The target is a secretory lipase from Actinomycetes, with this sequence: MSITPLEQLDAPAVVARLGEFGIDAGRVVSGVQAFRVVYRTIAPDGAPTTASSLVAVPQTAPGGRLRLVSWQHGTSVYKAGAASMSAESSDRAVAYFFAAAGDVVSAPDYLGLGVGPGTHPYDHHESAVTASVDALRVARSVPGVVDKELDPKVLITGFSQGGPVTMALGKALHDGAEPTFRVGALAPIAGPYDFSGTVAAARSGKIAHATGYLAYLTVAWNRIHHLYDDPAEAFRPPYDHSVEALFDGTHPYEEIGSTLPTTLPELFTPTFLDQLQHPTGALHEALSAADATCDWASNVPVRIYHASGDLDVPVANAEFCRRALAEHGAVADVVQLGEMEHGDSMSAALPLVMDQFAAG

The starting binder was a helical miniprotein of 76 residues: MSEFDELLDELAEDLGVEPDEKGDVAIAAEKYLEERGITVEDAAEDIKDDNPELDDFQLFFKAFAELLKEFVAEQQ

Here is the predicted structure of the unmutated complex.
């Protein structure tokens, strides 16, 4: 384990940083101190590996126990763009939103991002949870935290990909993955909880940016679940020769987007498009597992935030999650953010999430 | 620009490293410290009595900067 100091911002500098990302700064009461933590964890196959996280600490802590927030980031393709790596990271800004209000924030980069070796297991909820639990464990050792009492009730929130991870981490803590922690609150934002239904919608051309999402998913899940032996089974020329390298963590999202074609039939083989529509074998099993993140008996109320105008993740996902939780007797509700696009819904939800955390 | 980014810029200049490679210097330095069992926490504790005016972050950052400069000196 290593701890690297990244930056210290006073309260006015935090206000400026949040403004760059359109995040409400009205609750800033403290400056923040930021650290990168590099820690031991496990790969999807259980092999030892390392990951990195951002830990944000309030410069002026409130009296009593410090609260701990775990932030679960959305789709990310670029190691150097991770929260622990870049001051330009929106995920770092989110961490500062909570830290400037008095909370300690653990924002894991996930495997294969940040300084983590290898490739990112995109949308593999189990490994994102393992990396997040280990990130919470090591957050206790950071300056400004190590000598303080932490509230064991972890406040969990996350956006897009991080929505299902929020719910999966909540289940893992509820089930005793780290007995010194328990769930304090669950606030998933804009998540694809009906994961198989969202993949089917993307395949059917109903999802903005579907080529990027499906290419990344296909490459990442092949590394985990073995969907093909040869990229040419899934991808058409010339992409069969290049697509796996695009998603190796060294390319910014804009470069990937400009390289990929705009339509699914230009990118994928007809055979693989049929597999996405009618999944079988390993693909079907992986999609079924990804659908289960809300399928448990939460003992804390869950607030599921979603915009009705979301073209990347259909709003029906929020009700899917609420219904799954309700079938287990959990208290859950959907907080409608209105007709805004996917990206704007994160910044719109954050003040409401903070209000939820303050009430609980 | 963060204090960390400023430190990396100084070290990259001292090493004659291109700006797009300075992140690699930081990662190499972090690995160098880990391989030798050197922790920033122990280094901060070692300088604490000589720096009573520094808060916990400032003390930790000073210790890290000193260790990073030692790493750079050993690469030359």
């Amino acid at each position: 384990m290593s701890i690297t100091p990244l930056e210290q911002l006073d309260a006015p500098a935090v206000v400026a940083r949040l403004g760059e990302f359109g995040i409400d700064a009205g609750r800033v009461v403290s400056g923040v101190q930021a650290f990168r933590v590099v820690y031991r964890t496990i790969a999807p196959d259980g092999a030892p590996t390392t990951a990195s996280s951002l830990v944000a600490v309030p410069q002026t802590a409130p009296g009593g126990r410090l609260r701990l927030v775990s932030w679960q980031h959305g789709t990310s393709v670029y190691k150097a763009g991770a929260a622990s790596m870049s001051a330009e990271s929106s995920d770092r800004a989110v961490a500062y939103f909570f830290a400037a209000a008095g909370d300690v924030v653990s924002a894991p980069d996930y495997l294969g991002l940040g300084v983590g070796p290898g490739t990112h297991p995109y949308d593999h909820h189990e490994s994102a949870v393992t990396a997040s639990v280990d990130a919470l464990r090591v957050a206790r050792s950071v300056p400004g935290v190590v000598d303080k009492e932490l509230d064991p009730k972890v406040l969990i929130t996350g956006f897009s990909q991080g929505g299902p991870v929020t719910m999966a981490l909540g289940k893992a803590l509820h089930d005793g993955a780290e007995p010194t922690f328990r769930v304090g609150a669950l606030a998933p934002i804009a998540g694809p909880y009906d994961f198989s239904g969202t993949v089917a919608a993307a395949r059917s051309g109903k999802i903005a940016h579907a080529t990027g999402y499906l290419a990344y998913l296909t490459v990442a899940w092949n590394r985990i679940h073995h969907l093909y032996d040869d990229p040419a089974e899934a991808f058409r020329p010339p992409y069969d020769h290049s697509v796996e390298a695009l998603f190796d963590g060294t390319h910014p999202y804009e470069e990937i987007g400009s390289t990929l074609p705009t339509t699914l039939p230009e990118l994928f083989t007809p055979t693989f498009l049929d597999q996405l529509q009618h999944p079988t074998g390993a693909l079907h099993e992986a999609l079924s597992a990804a659908d289960a993140t809300c399928d448990w008996a939460s003992n804390v109320p869950v607030r599921i935030y979603h915009a009705s105008g979301d073209l990347d993740v259909p709003v029906a996902n929020a009700e899917f999650c609420r219904r799954a939780l309700a079938e287990h007797g959990a208290v859950a509700d959907v907080v409608q953010l209105g007709e805004m696009e996917h990206g704007d819904s994160m910044s719109a939800a954050l003040p409401l999430v903070m209000d939820q955390f303050a009430a609980g | 620009m963060s204090e960390f980014d400023e430190l990396l810029d100084e070290l990259a200049e001292d090493l004659g490293v291109e700006p797009d490679e300075k992140g690699d210097v930081a990662i190499a330095a972090e690995k160098y410290l880990e391989e030798r069992g050197i922790t920033v926490e122990d280094a901060a504790e070692d300088i604490k009595d000589d720096n009573p005016e520094l808060d916990d972050f400032q003390l930790f950052f000073k210790a890290f900067a000193e260790l990073l400069k030692e790493f750079v000196a050993e690469q030359q």

The site centered on the target's N-terminal strand, from Ser2 to Leu9, and the strand carrying Gln33, Phe35 and Arg36. At the start, the binder's fourth helix gathered Phe57, Phe60, Phe61 and Phe64 around the target's Pro5. From the first helix, Phe4 rested on target Thr4 and Leu6, while the second helix brought Glu30 to target Arg36 and Ile27 to target Val115. Every structure and binding change described here came from a prediction model rather than from experiments. Each design was built on the baseline, meaning the best sequence up to that point, and compared with it.

The first design was Glu30His + Glu34Ile. Binder Glu30 had formed a salt bridge with target Arg36 and a hydrogen bond to target Thr4, whereas Glu34 only grazed target Met1. The pair was strongly disfavored by the calculation, which could no longer place the binder reliably. Histidine is mostly uncharged and a poor partner for arginine, so a lost salt bridge is a plausible cause, although the two substitutions cannot be separated.

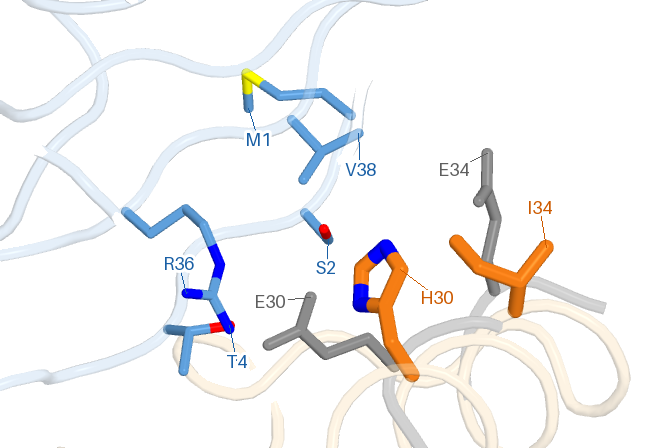
Glu30His + Glu34Ile laid onto the baseline pose, with old side chains in gray, new ones in orange, and target residues including Met1, Thr4 and Arg36 in blue. These views use one predicted model apiece and draw its polar contacts as dashes; only those that persist from model to model count as bonds in the text.

Glu21Asn changed a residue in the binder's second helix that had no consistent contact with the target. It came out behind in the prediction, and its position on the target was uncertain. The contacts do not explain this. Asparagine is a poorer helix former than glutamate, so the cost may have arisen within the binder itself.

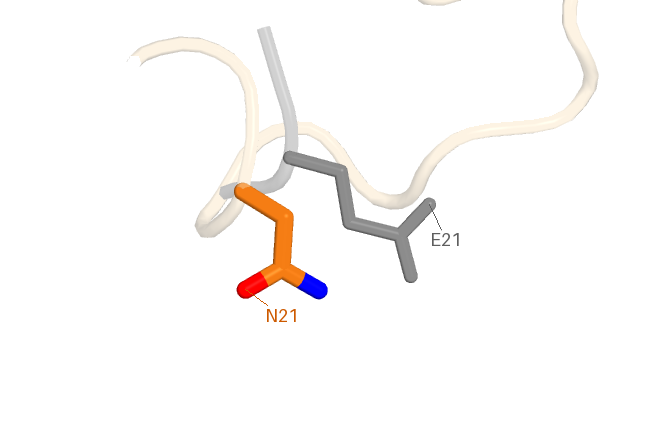
Glu21Asn laid onto the baseline pose, with no target residue near enough to be drawn.

Phe4Glu put an acid in the binder's first helix, where the aromatic ring had lain against target Thr4 and Leu6. The substitution was predicted to boost binding and became part of the baseline. Glu4 still touched Leu6, now also through a backbone-to-backbone hydrogen bond, and it made a salt bridge with target Arg36. Next door, binder Glu3 gained a hydrogen bond to the backbone of target Gln8, though it also came near the like-charged Glu7. Glutamate probably suited the spot because its methylene groups can lie against a leucine while its tip pairs with an arginine.

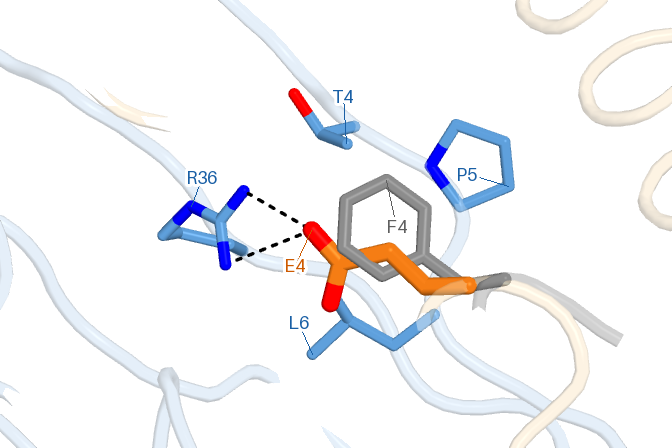
Phe4Glu beside target Thr4, Pro5, Leu6 and Arg36.

Glu3Lys reversed the charge of that neighboring loop residue, which sat against target Glu7 and bonded to the Gln8 backbone. The predicted effect was negative. Lys3 merely brushed target Leu6 and Glu7, with neither a salt bridge nor the hydrogen bond. Relieving an apparent repulsion seems to have been worth less than the contacts given up, a reminder that opposite charges on a flexible loop need not find each other.

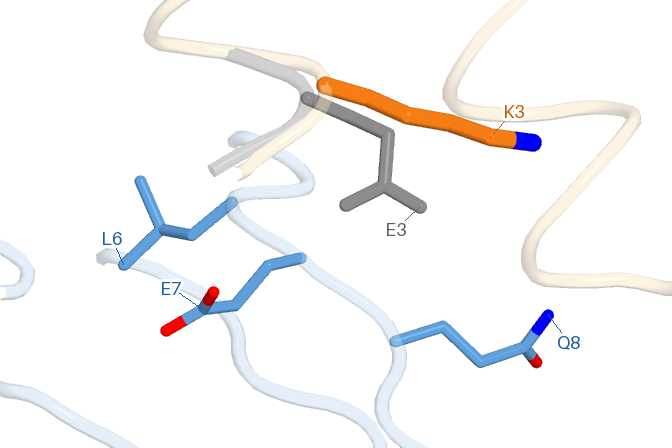
Glu3Lys with target Leu6, Glu7 and Gln8.

Phe60Ala removed a ring from the binder's fourth helix that had touched target Ile3, Pro5, Phe35 and Pro143. This design came out ahead in the prediction and was carried forward. Ala60 reached only Pro5, but binder Val40 now met Pro5 too, and binder Glu30 settled against target Arg36. The ring may have been crowding the interface, so that trimming it let other residues seat better. A side chain with many neighbors is not necessarily a helpful one.

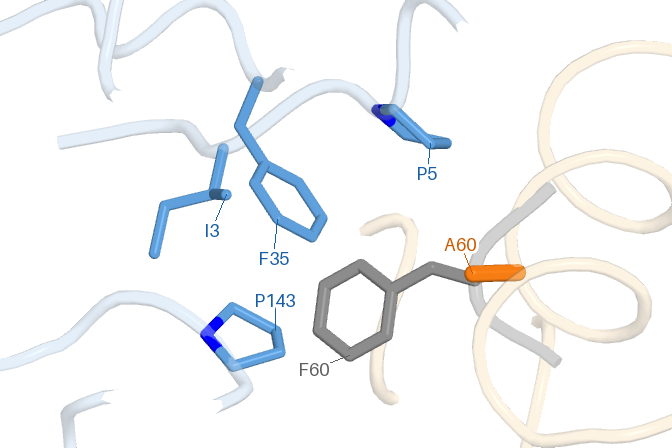
Phe60Ala with target Ile3, Pro5, Phe35 and Pro143.

Next came Glu4Arg + Ile27Leu. Binder Glu4 had been engaging target Leu6 and Arg36, and Ile27 had leaned on target Lys79 and Val115. The combination was predicted to diminish binding. Arg4 kept a contact with Leu6 and bonded to the backbone of target Pro5, but it placed a positive charge beside Arg36. The binder shifted, Leu27 lay against target Met85 instead, and binder Glu30 lost its hydrogen bonds to target Ser2 and Thr4. Turning a salt bridge into a repulsion is the likeliest cause, though Leu27 may have contributed.

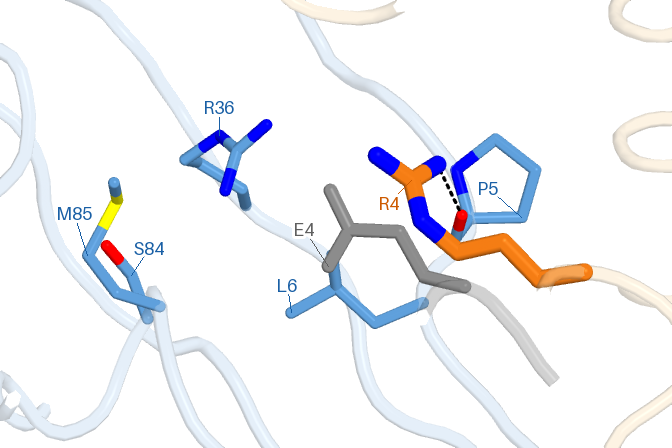
Glu4Arg with target Pro5, Leu6, Arg36 and Met85.

Phe57Trp enlarged a binder ring that nestled among target Pro5, Glu7, Gln8, Gln33 and Phe35. The calculation disfavored it. Trp57 retained all those neighbors and even added a hydrogen bond to the backbone of target Ala34. Elsewhere, however, binder Val40 left Pro5, and binder Glu30 lost its bond to target Ser2 and some of its contact with Arg36. The bulkier indole apparently fitted at the expense of other parts of the interface.

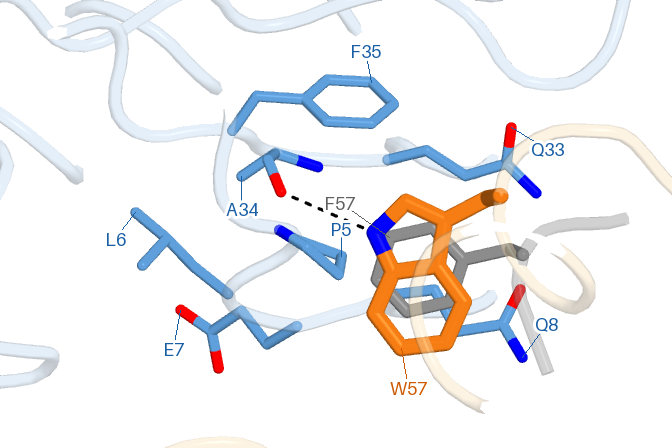
Phe57Trp among target Pro5, Glu7, Gln8, Gln33, Ala34 and Phe35.

Glu4Leu put a hydrophobic side chain in place of the binder acid that touched target Leu6 and paired with Arg36. It fell far behind in the prediction. Leu4 still touched Leu6, but the salt bridge and the backbone hydrogen bond were gone, and the binder moved on the target. As a lone substitution, this was good evidence that hydrophobic contact with Leu6 could not replace the polar interactions.

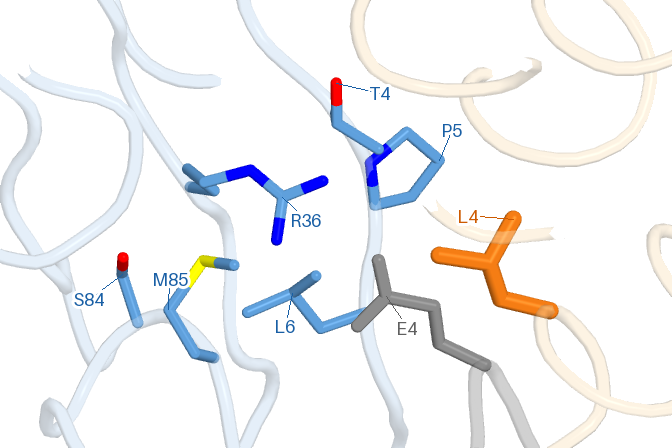
Glu4Leu with target Thr4, Leu6 and Arg36.

Phe57Met offered a flexible chain instead of the binder ring lying between target Pro5, Glu7, Gln8, Gln33 and Phe35. The predicted effect was strongly negative. Met57 no longer reached Glu7, binder Phe64 lost touch with Pro5, and new contacts between binder Glu41 and target Ile3 did not compensate. Taken with the tryptophan result, this suggests that the position needed a flat, rigid group of about phenylalanine's size.

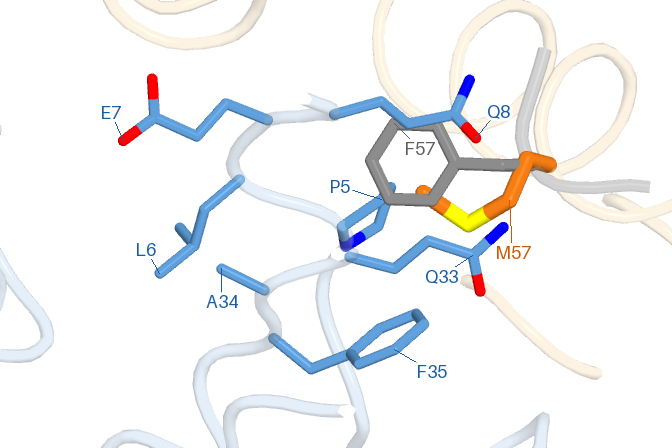
Phe57Met among target Pro5, Glu7, Gln8, Gln33 and Phe35.

In Glu30Lys + Val40Leu, the binder's acid had been hydrogen-bonded to target Ser2 and Thr4 and paired with Arg36, while its valine touched target Pro5. The design was predicted to be highly deleterious, and no dependable arrangement of the complex emerged. Lysine would be expected to repel Arg36, and leucine might crowd Pro5. Either could be responsible, but the result echoed the earlier loss of Glu30.

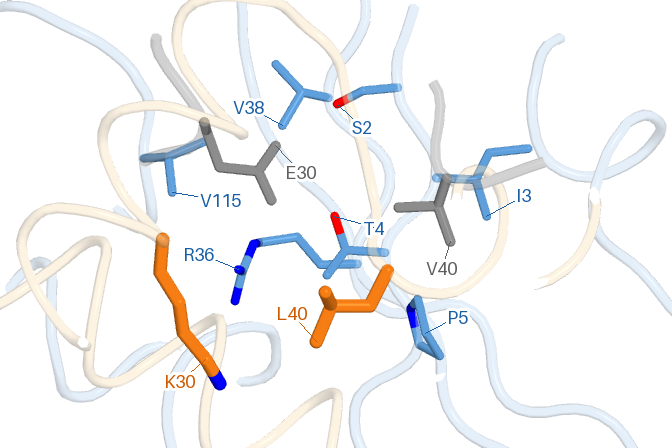
Glu30Lys + Val40Leu laid onto the baseline pose, near target Ser2, Thr4, Pro5 and Arg36.

Phe61Leu altered another ring of the binder's fourth helix, whose only target partner was Pro5. It was predicted to diminish binding greatly, leaving the binder without a well-defined position. Aromatic faces stack well on proline rings, which leucine cannot imitate. Phe61 may also have supported the binder's own core, though neither explanation could be checked from so uncertain a model.

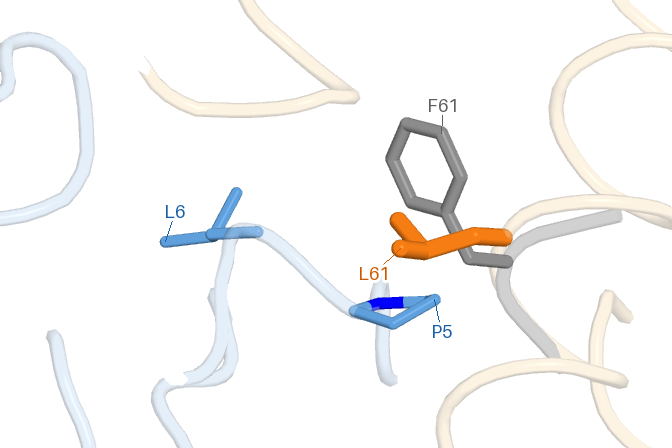
Phe61Leu laid onto the baseline pose, beside target Pro5 and Leu6.

Glu3Leu + Ala60Ile made two binder positions more hydrophobic. In this baseline Glu3 only skimmed target Leu6, Glu7 and Gln8, and Ala60 touched Pro5. The calculation strongly disfavored the pair and gave no trustworthy docking. Branched isoleucine may have brought back the crowding suspected for Phe60, but the change at position 3 could also have mattered.

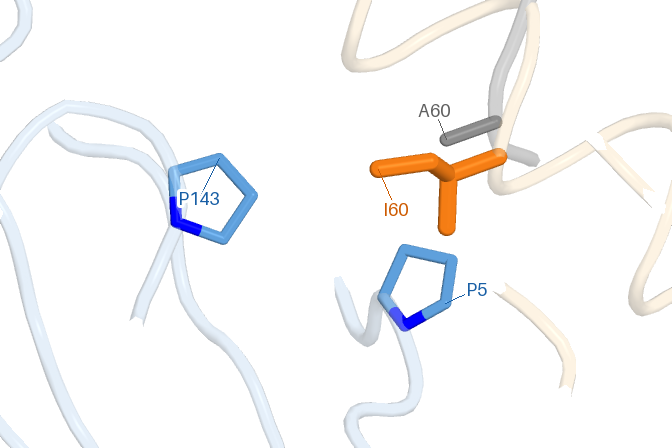
Ala60Ile with target Pro5 and Pro143.

Phe64Tyr added a hydroxyl to a binder ring that lay over target Thr4 and Pro5. The substitution was predicted to be beneficial and joined the baseline. Tyr64 preserved both contacts and added a hydrogen bond to target Arg36, with no other contacts changing. The gain most likely came from that bond, obtained without giving up the ring's fit. Arg36 now had binder Glu4, Glu30 and Tyr64 as polar partners.

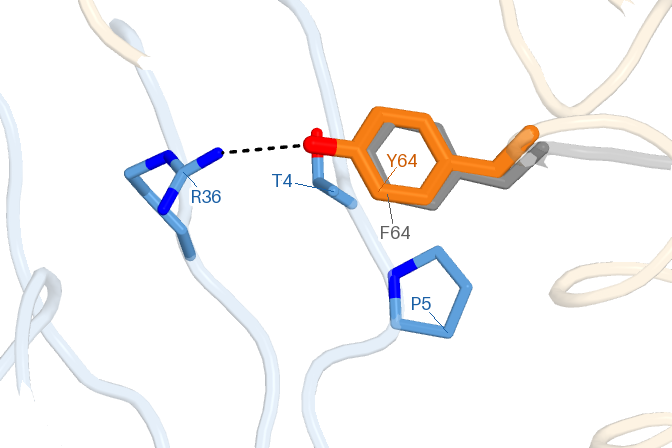
Phe64Tyr with target Thr4, Pro5 and Arg36.

Glu21Asn was then tried on this newer baseline, where binder Glu21 still had no lasting target partner. It came out far behind in the prediction. The binder shifted so that Asn21 grazed target Pro117 and binder Asp20 formed a salt bridge with target Lys79, while Glu4 lost its backbone bond to target Leu6. Since Glu21 had no direct contact to lose, the effect was probably indirect, perhaps through the shape or stability of its helix.

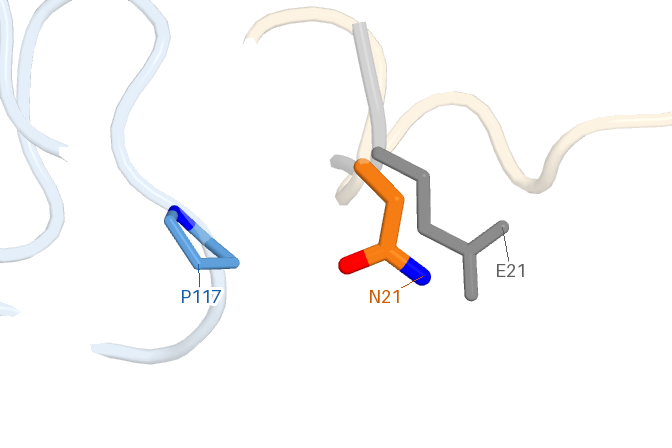
Glu21Asn near target Pro117, with the old binder laid onto the new pose.

Glu4Pro + Phe57Trp changed both the binder acid engaging target Leu6 and Arg36 and the ring sitting between target Pro5 and Phe35. The predicted effect was large and negative, and the complex could not be modelled with confidence. Proline has neither a charge nor a backbone NH, so it would remove the salt bridge and could disturb the backbone pairing. Trp57 had already been disfavored alone, so both substitutions probably played a part.

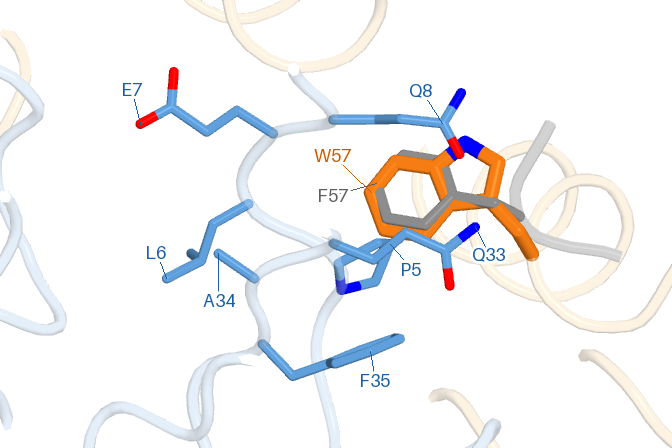
Phe57Trp with target Pro5, Glu7, Gln8, Gln33 and Phe35.

Ser2Tyr + Asp20Glu changed two peripheral binder residues. Ser2 had touched target Glu7, and Asp20 had only a glancing contact with target Tyr78. The pair was favored by the calculation and became the baseline. Tyr2 made a backbone-to-backbone hydrogen bond with target Gln8, binder Asp5 gained a contact with target Ala87, and Glu20 remained marginal. The binder's N-terminus may have lain better along the target strand, but the new bond did not use the tyrosine ring, and neither substitution was tested alone.

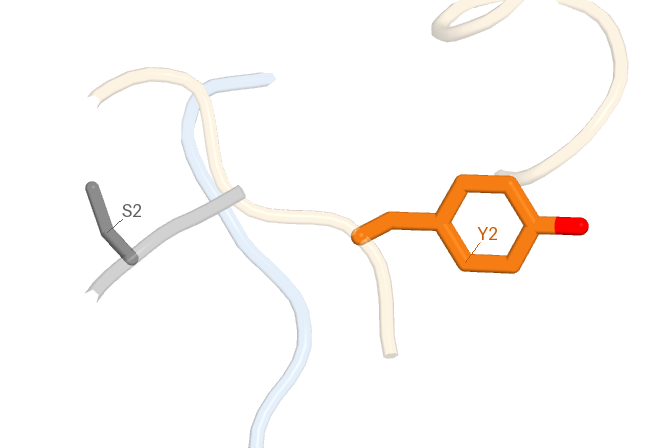
Ser2Tyr with the old binder laid onto the new pose, and no target residue near enough to be drawn.

Tyr2Glu + Glu4Phe replaced the binder residue bonded to the backbone of target Gln8 and the acid engaging target Leu6 and Arg36. This design was predicted to diminish binding sharply. Glu2 found no stable partner. Phe4 kept both the contact and the backbone bond with Leu6, but it could not form the salt bridge. That fits the earlier preference for an acid at position 4, although losing the Gln8 bond may have added to the cost.

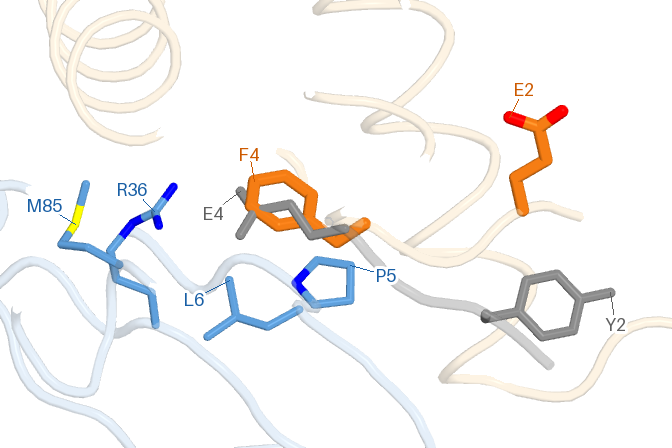
Tyr2Glu + Glu4Phe with target Pro5, Leu6, Arg36 and Met85.

The best design overall carried Ser2Tyr + Phe4Glu + Asp20Glu + Phe60Ala + Phe64Tyr. It came out far ahead of the starting binder in the prediction, with a confidently modelled interface and this sequence: MYEEDELLDELAEDLGVEPEEKGDVAIAAEKYLEERGITVEDAAEDIKDDNPELDDFQLAFKAYAELLKEFVAEQQ

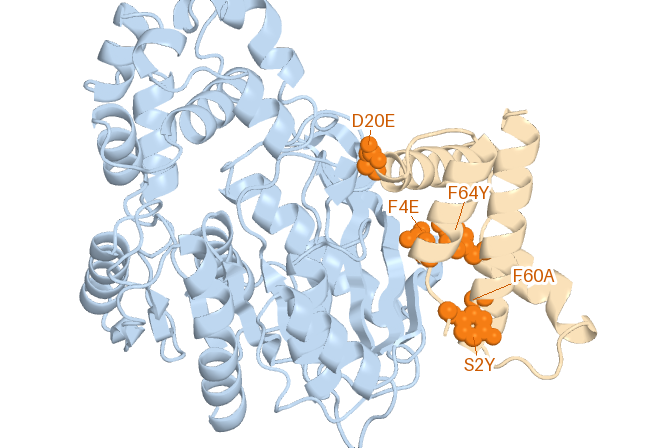
The whole final complex, with the target in pale blue, the binder in pale orange, and side chains that differ from the start as orange spheres.

The predictions favor a binder that surrounds the target's Arg36 with acids and hydrogen-bond acceptors. Glutamate at binder position 4 has the firmest support, and tyrosine at 64 adds a further partner. Glutamate at 30 also looks important, though it was only replaced alongside other substitutions. Around the target's Pro5, they favor a close fit without excess bulk: phenylalanine at 57 and 61, the ring of Tyr64, and a small alanine at 60, with Val40 alongside. The binder's N-terminus does best bonded to the backbone of target Leu6 and Gln8, with tyrosine at 2 and glutamate at 20 supported only as a pair.

The calculation argues against positive charges facing Arg36, hydrophobic replacements for Glu4, lysine at 3, a bulky side chain at 60, tryptophan or methionine at 57, and leucine at 61. It also disfavors asparagine at 21, even though that position lies outside the main interface.